# Editing a nanobody against SpoVG from Clostridium perfringens

Target, the putative septation protein SpoVG: MNITDVRIRKISAEGKMKAIVSVTFENQFVVHDIKVIEGQNGLFIAMPSRKTPDGEFKDIAHPINTETREQIQKAILDEYEKVKNLDVQE

Starting nanobody: EVQLVESGGGLVQPGGSLTLSCAASGSISSIYIMAWYRQAPGKKRELVAGIFRDGTTYYMDSVKGRFTISRDNAKNSVYLQMNSLRAEDTAVYYCAAVDYDEDLTEYWGQGTLVTVSS

Predicted complex (target, then binder):
């Protein structure tokens, strides 16, 4: 499954959440609200989730194998590094 | 608040195996990442292995094929199966968790010592 577009929708200088991202697959399907998070071992991505009535979080979209997670994360973090110093919020 | 309690450390011979366990207070389904770090005396703490809420995993290169991380949401636990242990694996091993909340709070256990000695 090929990633065909990565768009950094918002960059934040404050807190651990650094960016909100959309990823397009096969020029056909987009996943919104993927987050770039600063953790202790550097940046990672968090897939979009919803909070259930009992307070648990469940992913709306997510990779089902490690190779796919690594592919998505590399594509996002490569794009984030390119654009983070050029972000114009308005 | 999540509390993490590690167990399973000890003394083992090179080539041996050891299973580390980390029990979390409460449900770990909101925990986005569970991870194992290690720190040898005089060295920086390094990431060993991690597992995301979706079950995908990552490992440092030197442990790939030897270590396996897993999580059991029903038991609120994460495990590190360590096989083919080497002297260089000697360290204090720490369990860590990242909660999927607005603050992305990180929690740490107290550590469990693993000694690999011939």
């Amino acid at each position: 499954m090929n990633i065909t577009d990565v768009r950094i929708r918002k960059i934040s200088a404050e807190g651990k959440m650094k960016a909100i991202v959309s990823v397009t697959f096969e020029n056909q399907f987009v996943v919104h609200d993927i987050k770039v998070i600063e953790g202790q071992n550097g940046l990672f991505i968090a897939m979009p989730s919803r909070k259930t009535p009992d307070g648990e979080f469940k992913d709306i979209a997510h990779p089902i194998n490690t190779e796919t997670r690594e592919q998505i994360q590399k594509a996002i973090l490569d794009e984030y590094e390119k654009v983070k110093n050029l972000d114009v919020q308005e | 608040e999540v509390q993490l309690v590690e167990s399973g450390g000890g003394l083992v011979q090179p080539g041996g195996s050891l299973t580390l366990s980390c029990a979390a207070s409460g449900s770990i389904s909101s925990i986005y990442i569970m991870a194992w770090y290690r720190q040898a005396p005089g060295k920086k703490r390094e990431l060993v292995a991690g597992i995301f809420r979706d079950g995908t995993t990552y490992y440092m290169d030197s442990v790939k094929g030897r270590f396996t991380i897993s999580r059991d949401n029903a038991k609120n636990s994460v495990y590190l199966q360590m096989n083919s242990l080497r002297a260089e694996d000697t360290a204090v091993y720490y369990c860590a968790a990242v909660d999927y909340d607005e603050d992305l709070t990180e929690y740490w256990g107290q550590g469990t010592l693993v000694t690999v000695s011939s």

The site spanned target strands carrying Ile37, Phe44, Ala46 and Phe57, neighboring loops, and helical residues including Thr66 and Arg69. All three of the nanobody's binding loops (CDR1, CDR2 and CDR3) reached it, as did part of the framework.

All structures and effects on binding were computed, not measured. Each candidate was made from the current lead, initially the starting nanobody. Numbering is sequential along each chain, not by an antibody scheme, and residues belong to the binder unless marked as the target's.

## Contacts in CDR2 and CDR3

The first candidate combined Thr56Leu, Tyr100Asn and Glu106Tyr. Thr56 in CDR2 had hydrogen-bonded to target Arg69. In CDR3, Tyr100 had bonded to target Lys35 and rested on target Ala46, Ser49 and Phe57, while Glu106 had bonded to the backbone of target Gln40. The calculation disfavored the set. No reliable pose emerged, so lost hydrogen bonds and aromatic surface were only possible causes.

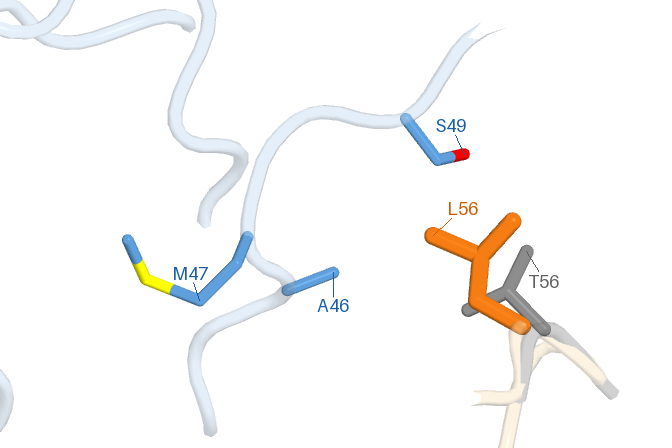
Thr56Leu, with the old binder overlaid on the new pose, showing the old side chain in gray, the new in orange and target Ala46, Met47 and Ser49 in blue. Each close-up shows one of several predicted models, with close polar atoms joined by dashes; a bond that most other predictions lack is treated as absent in the text.

Met34Val, Phe52Ile and Leu104Phe came next. Met34 had made no lasting contact, Phe52 had leaned on target Arg69, and Leu104 had touched target Lys16, Met17 and Ile37. Computed binding went down. The binder's placement was uncertain, and no single edit could be blamed.

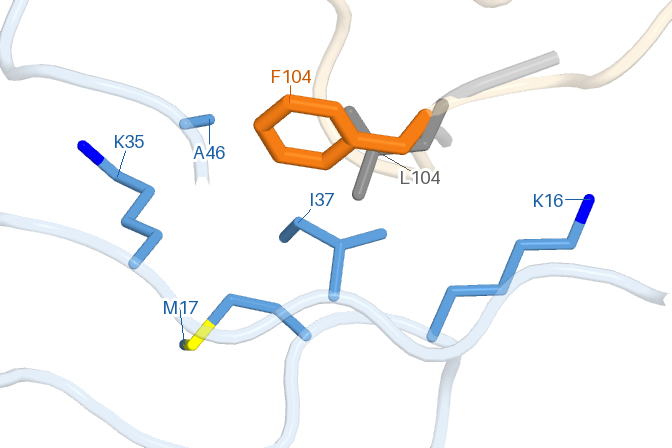
Leu104Phe with target Lys16, Met17, Lys35, Ile37 and Ala46.

Tyr58Arg changed a CDR2 residue with no consistent target partner. It was predicted to be harmless but no improvement, and was not kept. The arginine only grazed target Gln73, probably too lightly to matter.

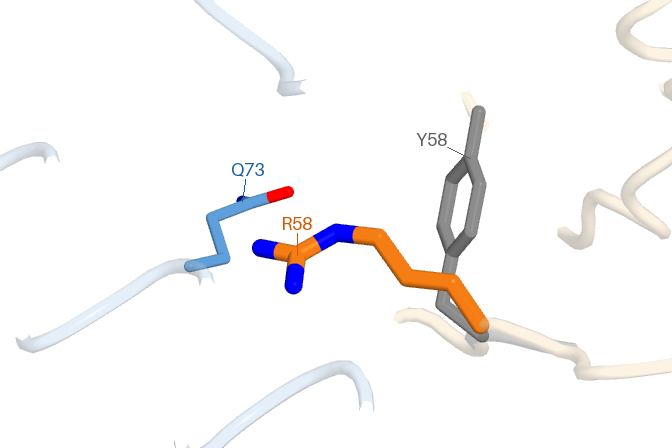
Tyr58Arg with target Gln73.

## Around target Phe44

Val98Phe enlarged a CDR3 residue that had just brushed target Phe44. Computed binding stayed about level, and the current lead was retained. The ring found no stable contact. Elsewhere, Glu102 gained a salt bridge to target Lys51 and Tyr100 lost its bond to target Lys35, among shifts that may have canceled out.

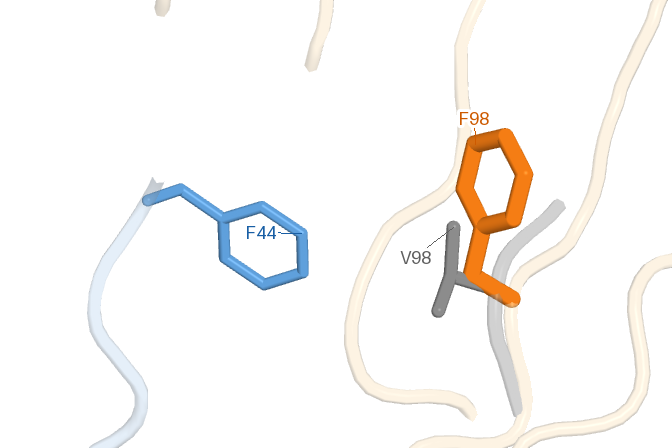
Val98Phe with target Phe44.

Tyr32Phe removed a hydroxyl from CDR1. The tyrosine had lain against target Phe44 and Ala46, hydrogen-bonding to target Arg69 and the backbone of target Met47. This candidate was a poorer predicted binder. Its pose was unresolved, but since the ring remained, the hydroxyl's bonds were probably what mattered.

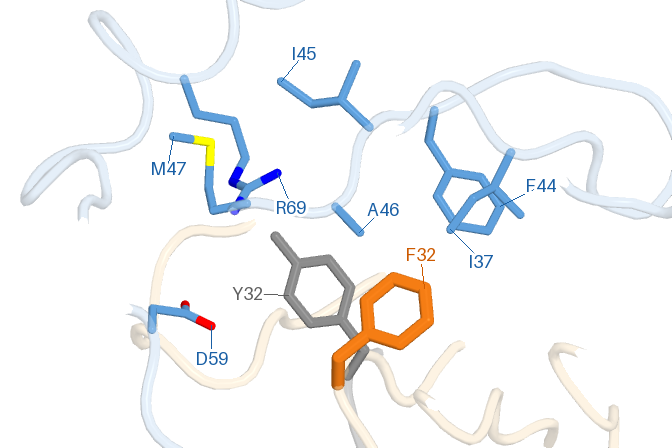
Tyr32Phe with target Phe44, Ala46, Met47 and Arg69 among its neighbors.

## Charged residues in the loops

Phe52Gln, Arg53Trp and Leu104Met were made together. Arg53 had formed a salt bridge with target Asp59, bonded to target Ser49 and touched target Phe57. Phe52 had met target Arg69, and Leu104 the patch around target Ile37. The combination was predicted to be damaging. It gave no dependable structure, and the loss of Arg53's charge was just one plausible cause.

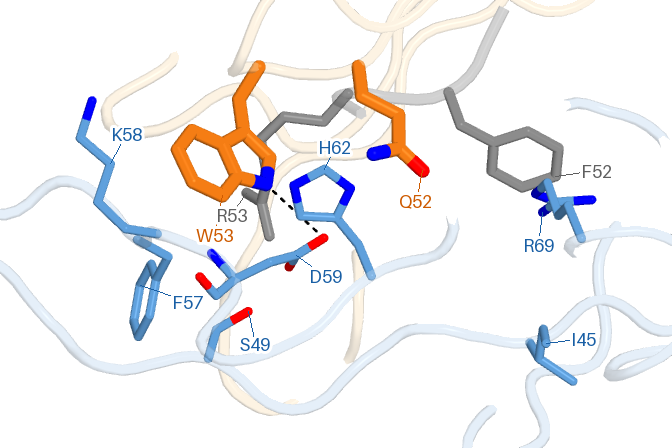
Arg53Trp and Phe52Gln with target Ser49, Phe57, Asp59 and Arg69.

Asp103His replaced a CDR3 acid in marginal contact with target Lys16. Computed binding fell, and the binder could not be placed with confidence. So slight a contact did not explain the result, although longer-range attraction to the lysine may have been lost.

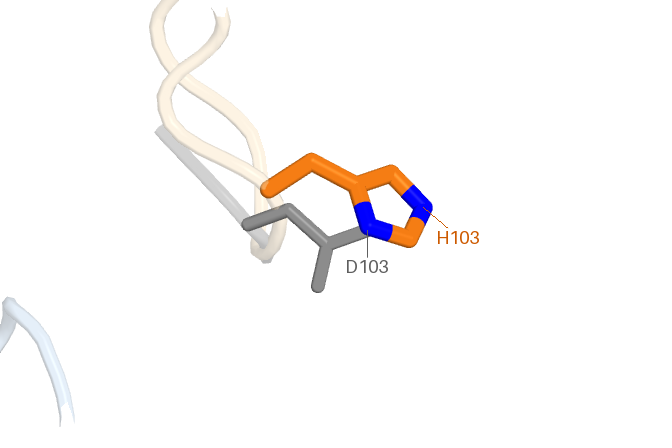
Asp103His, with no target residue near enough to draw.

Asp54Glu lengthened a CDR2 acid that had touched target His62 and formed a salt bridge with target Arg69, close to the like charge of target Asp59. The edit was favored by the calculation, and this candidate became the current lead. Glu54 kept all those neighbors and also reached target Pro63. The extra methylene probably improved packing while preserving the charge pair.

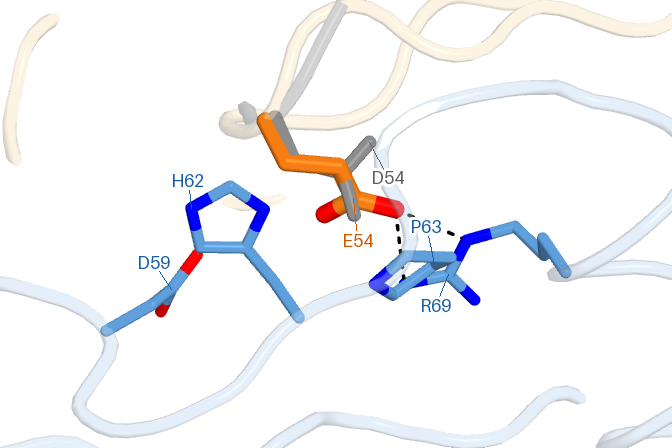
Asp54Glu with target Asp59, His62, Pro63 and Arg69.

## Facing target Phe44, Gln40 and Arg69

Ile33Tyr altered a CDR1 residue resting on target Phe44. It was predicted to be tolerated, without benefit, and was set aside. Tyr33 held no steady contact, though gains elsewhere, including Ser29 bonding to the backbone of target Gly55, may have compensated.

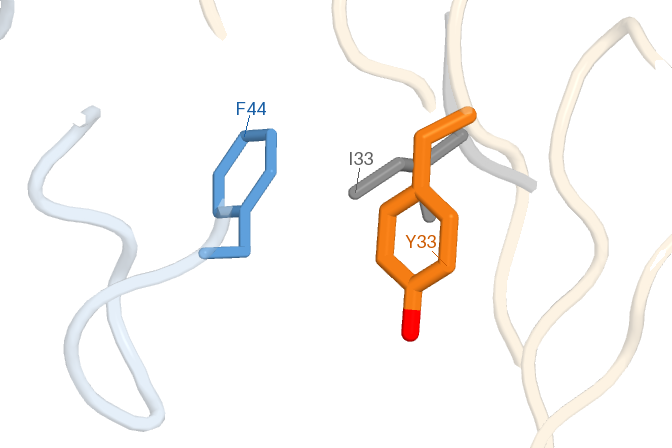
Ile33Tyr with target Phe44.

Glu106Trp replaced a residue that had touched target Gln40 and bonded to its backbone. Computed binding hardly moved, so Glu106 stayed. The tryptophan lay across target Gly39 and Gln40, apparently trading a hydrogen bond for packing of similar worth.

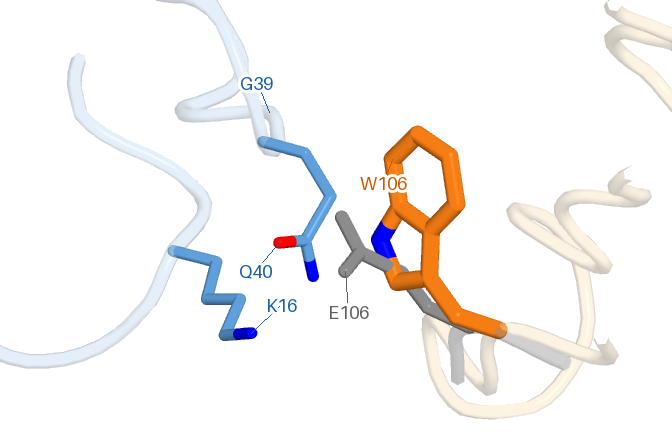
Glu106Trp with target Lys16, Gly39 and Gln40.

Phe52Gln, now alone, removed the ring that had lain against target Arg69. It was predicted to be severely harmful. No trustworthy pose was available, but aromatic faces pair well with arginine's flat, charged group, and a flexible amide was probably a poor substitute.

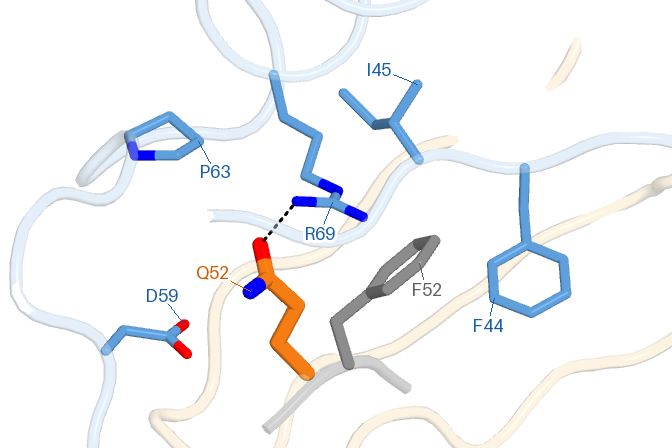
Phe52Gln with target Phe44, Ile45, Asp59, Pro63 and Arg69.

## The strand surface around target Ile37 and Phe44

Another candidate carried Ile31Phe, Ile33Leu and Leu104Phe. Ile31 had lacked a regular partner, Ile33 had touched target Phe44, and Leu104 had met target Lys16 and Ile37. The calculation was indifferent, and the current lead stood. Phe31 remained unengaged, Leu33 still met target Phe44, and Phe104 reached target Lys35, Ile37 and Ala46. Lost packing, including that of Thr56 on target Arg69, may have offset any gain.

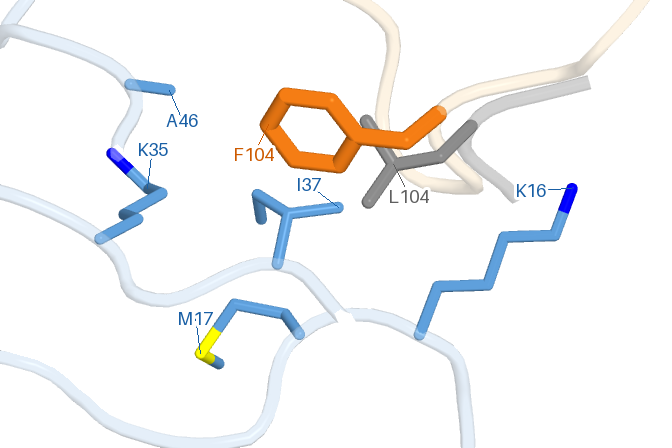
Leu104Phe amid target Lys16, Met17, Lys35, Ile37 and Ala46.

Leu104Phe was then made by itself, replacing the leucine beside target Lys16 and Ile37. Computed binding went up, and the edit joined Glu54 in the current lead. Phe104 kept the hydrogen bond from its backbone to target Lys16 and spread over target Lys35, Ile37 and Ala46. A broad ring probably suited these nonpolar side chains and the lysine's hydrocarbon stem. Companion edits may have masked that benefit earlier.

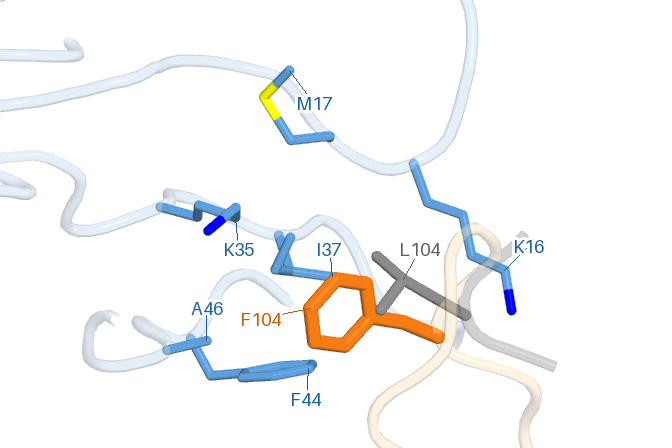
Leu104Phe with target Lys16, Met17, Lys35, Ile37, Phe44 and Ala46.

Ile33Tyr was repeated on this background, where Ile33 still contacted target Phe44. Again it was predicted to be merely harmless and was not carried forward. The tyrosine only skimmed target Phe44, which suggested that its extra bulk went unused.

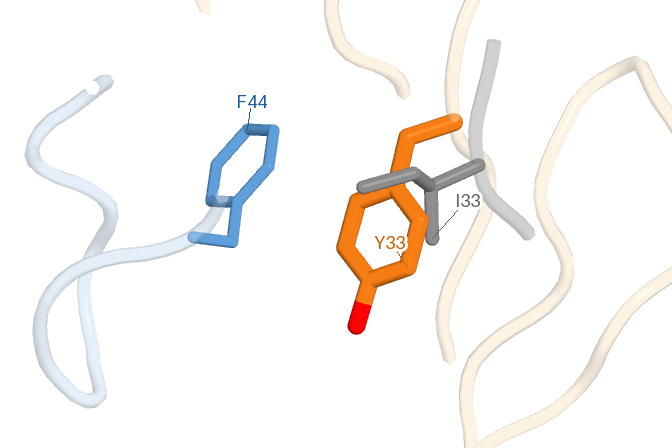
Ile33Tyr beside target Phe44.

Phe52Trp, Tyr100Val and Phe104Tyr changed aromatic residues across the interface. Phe52 had rested on target Arg69, and Phe104 on target Lys35, Ile37 and Ala46. Tyr100 had touched target Ser49 and Phe57 and bonded to the backbone of target Met47. The result was a poorer predicted binder. Trp52 still met target Arg69, but Val100 lay on target Ile37, Phe44 and Ala46, and Tyr104 on target Lys16, Met17 and Ile37. Giving up the old contacts at positions 100 and 104 may have been costly, though no edit was isolated.

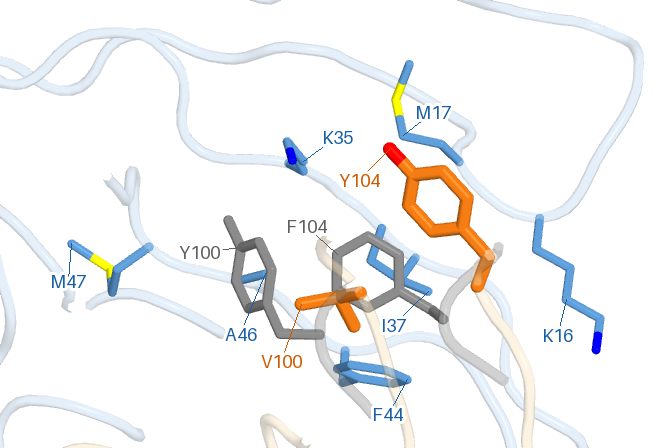
Phe104Tyr and Tyr100Val with target Lys16, Met17, Lys35, Ile37, Phe44, Ala46 and Met47.

Ile33Tyr, Tyr58Arg and Val98Phe were combined. Ile33 had rested on target Phe44, Val98 had scarcely reached it, and Tyr58 had made no persistent contact. The set was predicted to be advantageous and entered the current lead. Tyr33 and Phe98 both met target Phe44, joined by Tyr32 and Phe52. Phe98 also touched target Gly39, and Arg58 bonded to the backbone of target Leu43. Each edit had been neutral alone, so the rings may have supported one another in an aromatic cluster. However, Tyr58Arg and Val98Phe had been tried singly only on the starting nanobody, leaving the credit unassigned.

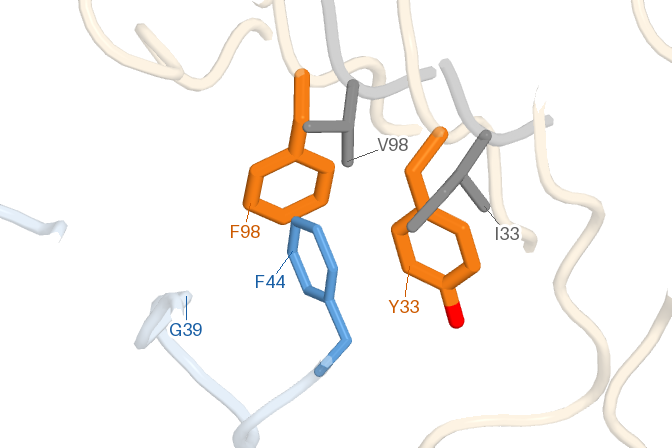
Val98Phe and Ile33Tyr with target Gly39 and Phe44.

## The whole interface

The best design carried Ile33Tyr, Asp54Glu, Tyr58Arg, Val98Phe and Leu104Phe. It was a far better predicted binder than the start, with an interface modelled at moderate confidence.

Final sequence: EVQLVESGGGLVQPGGSLTLSCAASGSISSIYYMAWYRQAPGKKRELVAGIFREGTTRYMDSVKGRFTISRDNAKNSVYLQMNSLRAEDTAVYYCAAFDYDEDFTEYWGQGTLVTVSS

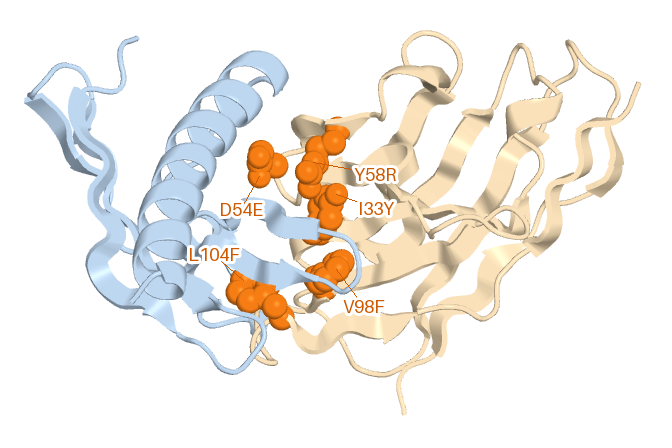
The final complex, with the target in pale blue, the binder in pale orange and side chains that differ from the start as orange spheres.

The predictions favored aromatic cover over the target's strands: Tyr32, Tyr33, Phe52 and Phe98 around target Phe44, with Arg58 bonded nearby, Phe104 on target Ile37 and Ala46, and Tyr100 on target Phe57. Around target Arg69, they favored a tyrosine hydroxyl at binder position 32, a ring at 52 and glutamate over aspartate at 54. The polar contacts of Arg53 and Thr56 also remained, though these residues, like Tyr100, were edited only in groups.

The calculation argued most strongly against Phe52Gln, and also against Tyr32Phe and Asp103His. Larger rings added singly at positions 33, 98 or 106 brought no predicted gain, so bulk appeared useful only where it had a suitable surface or supporting neighbors.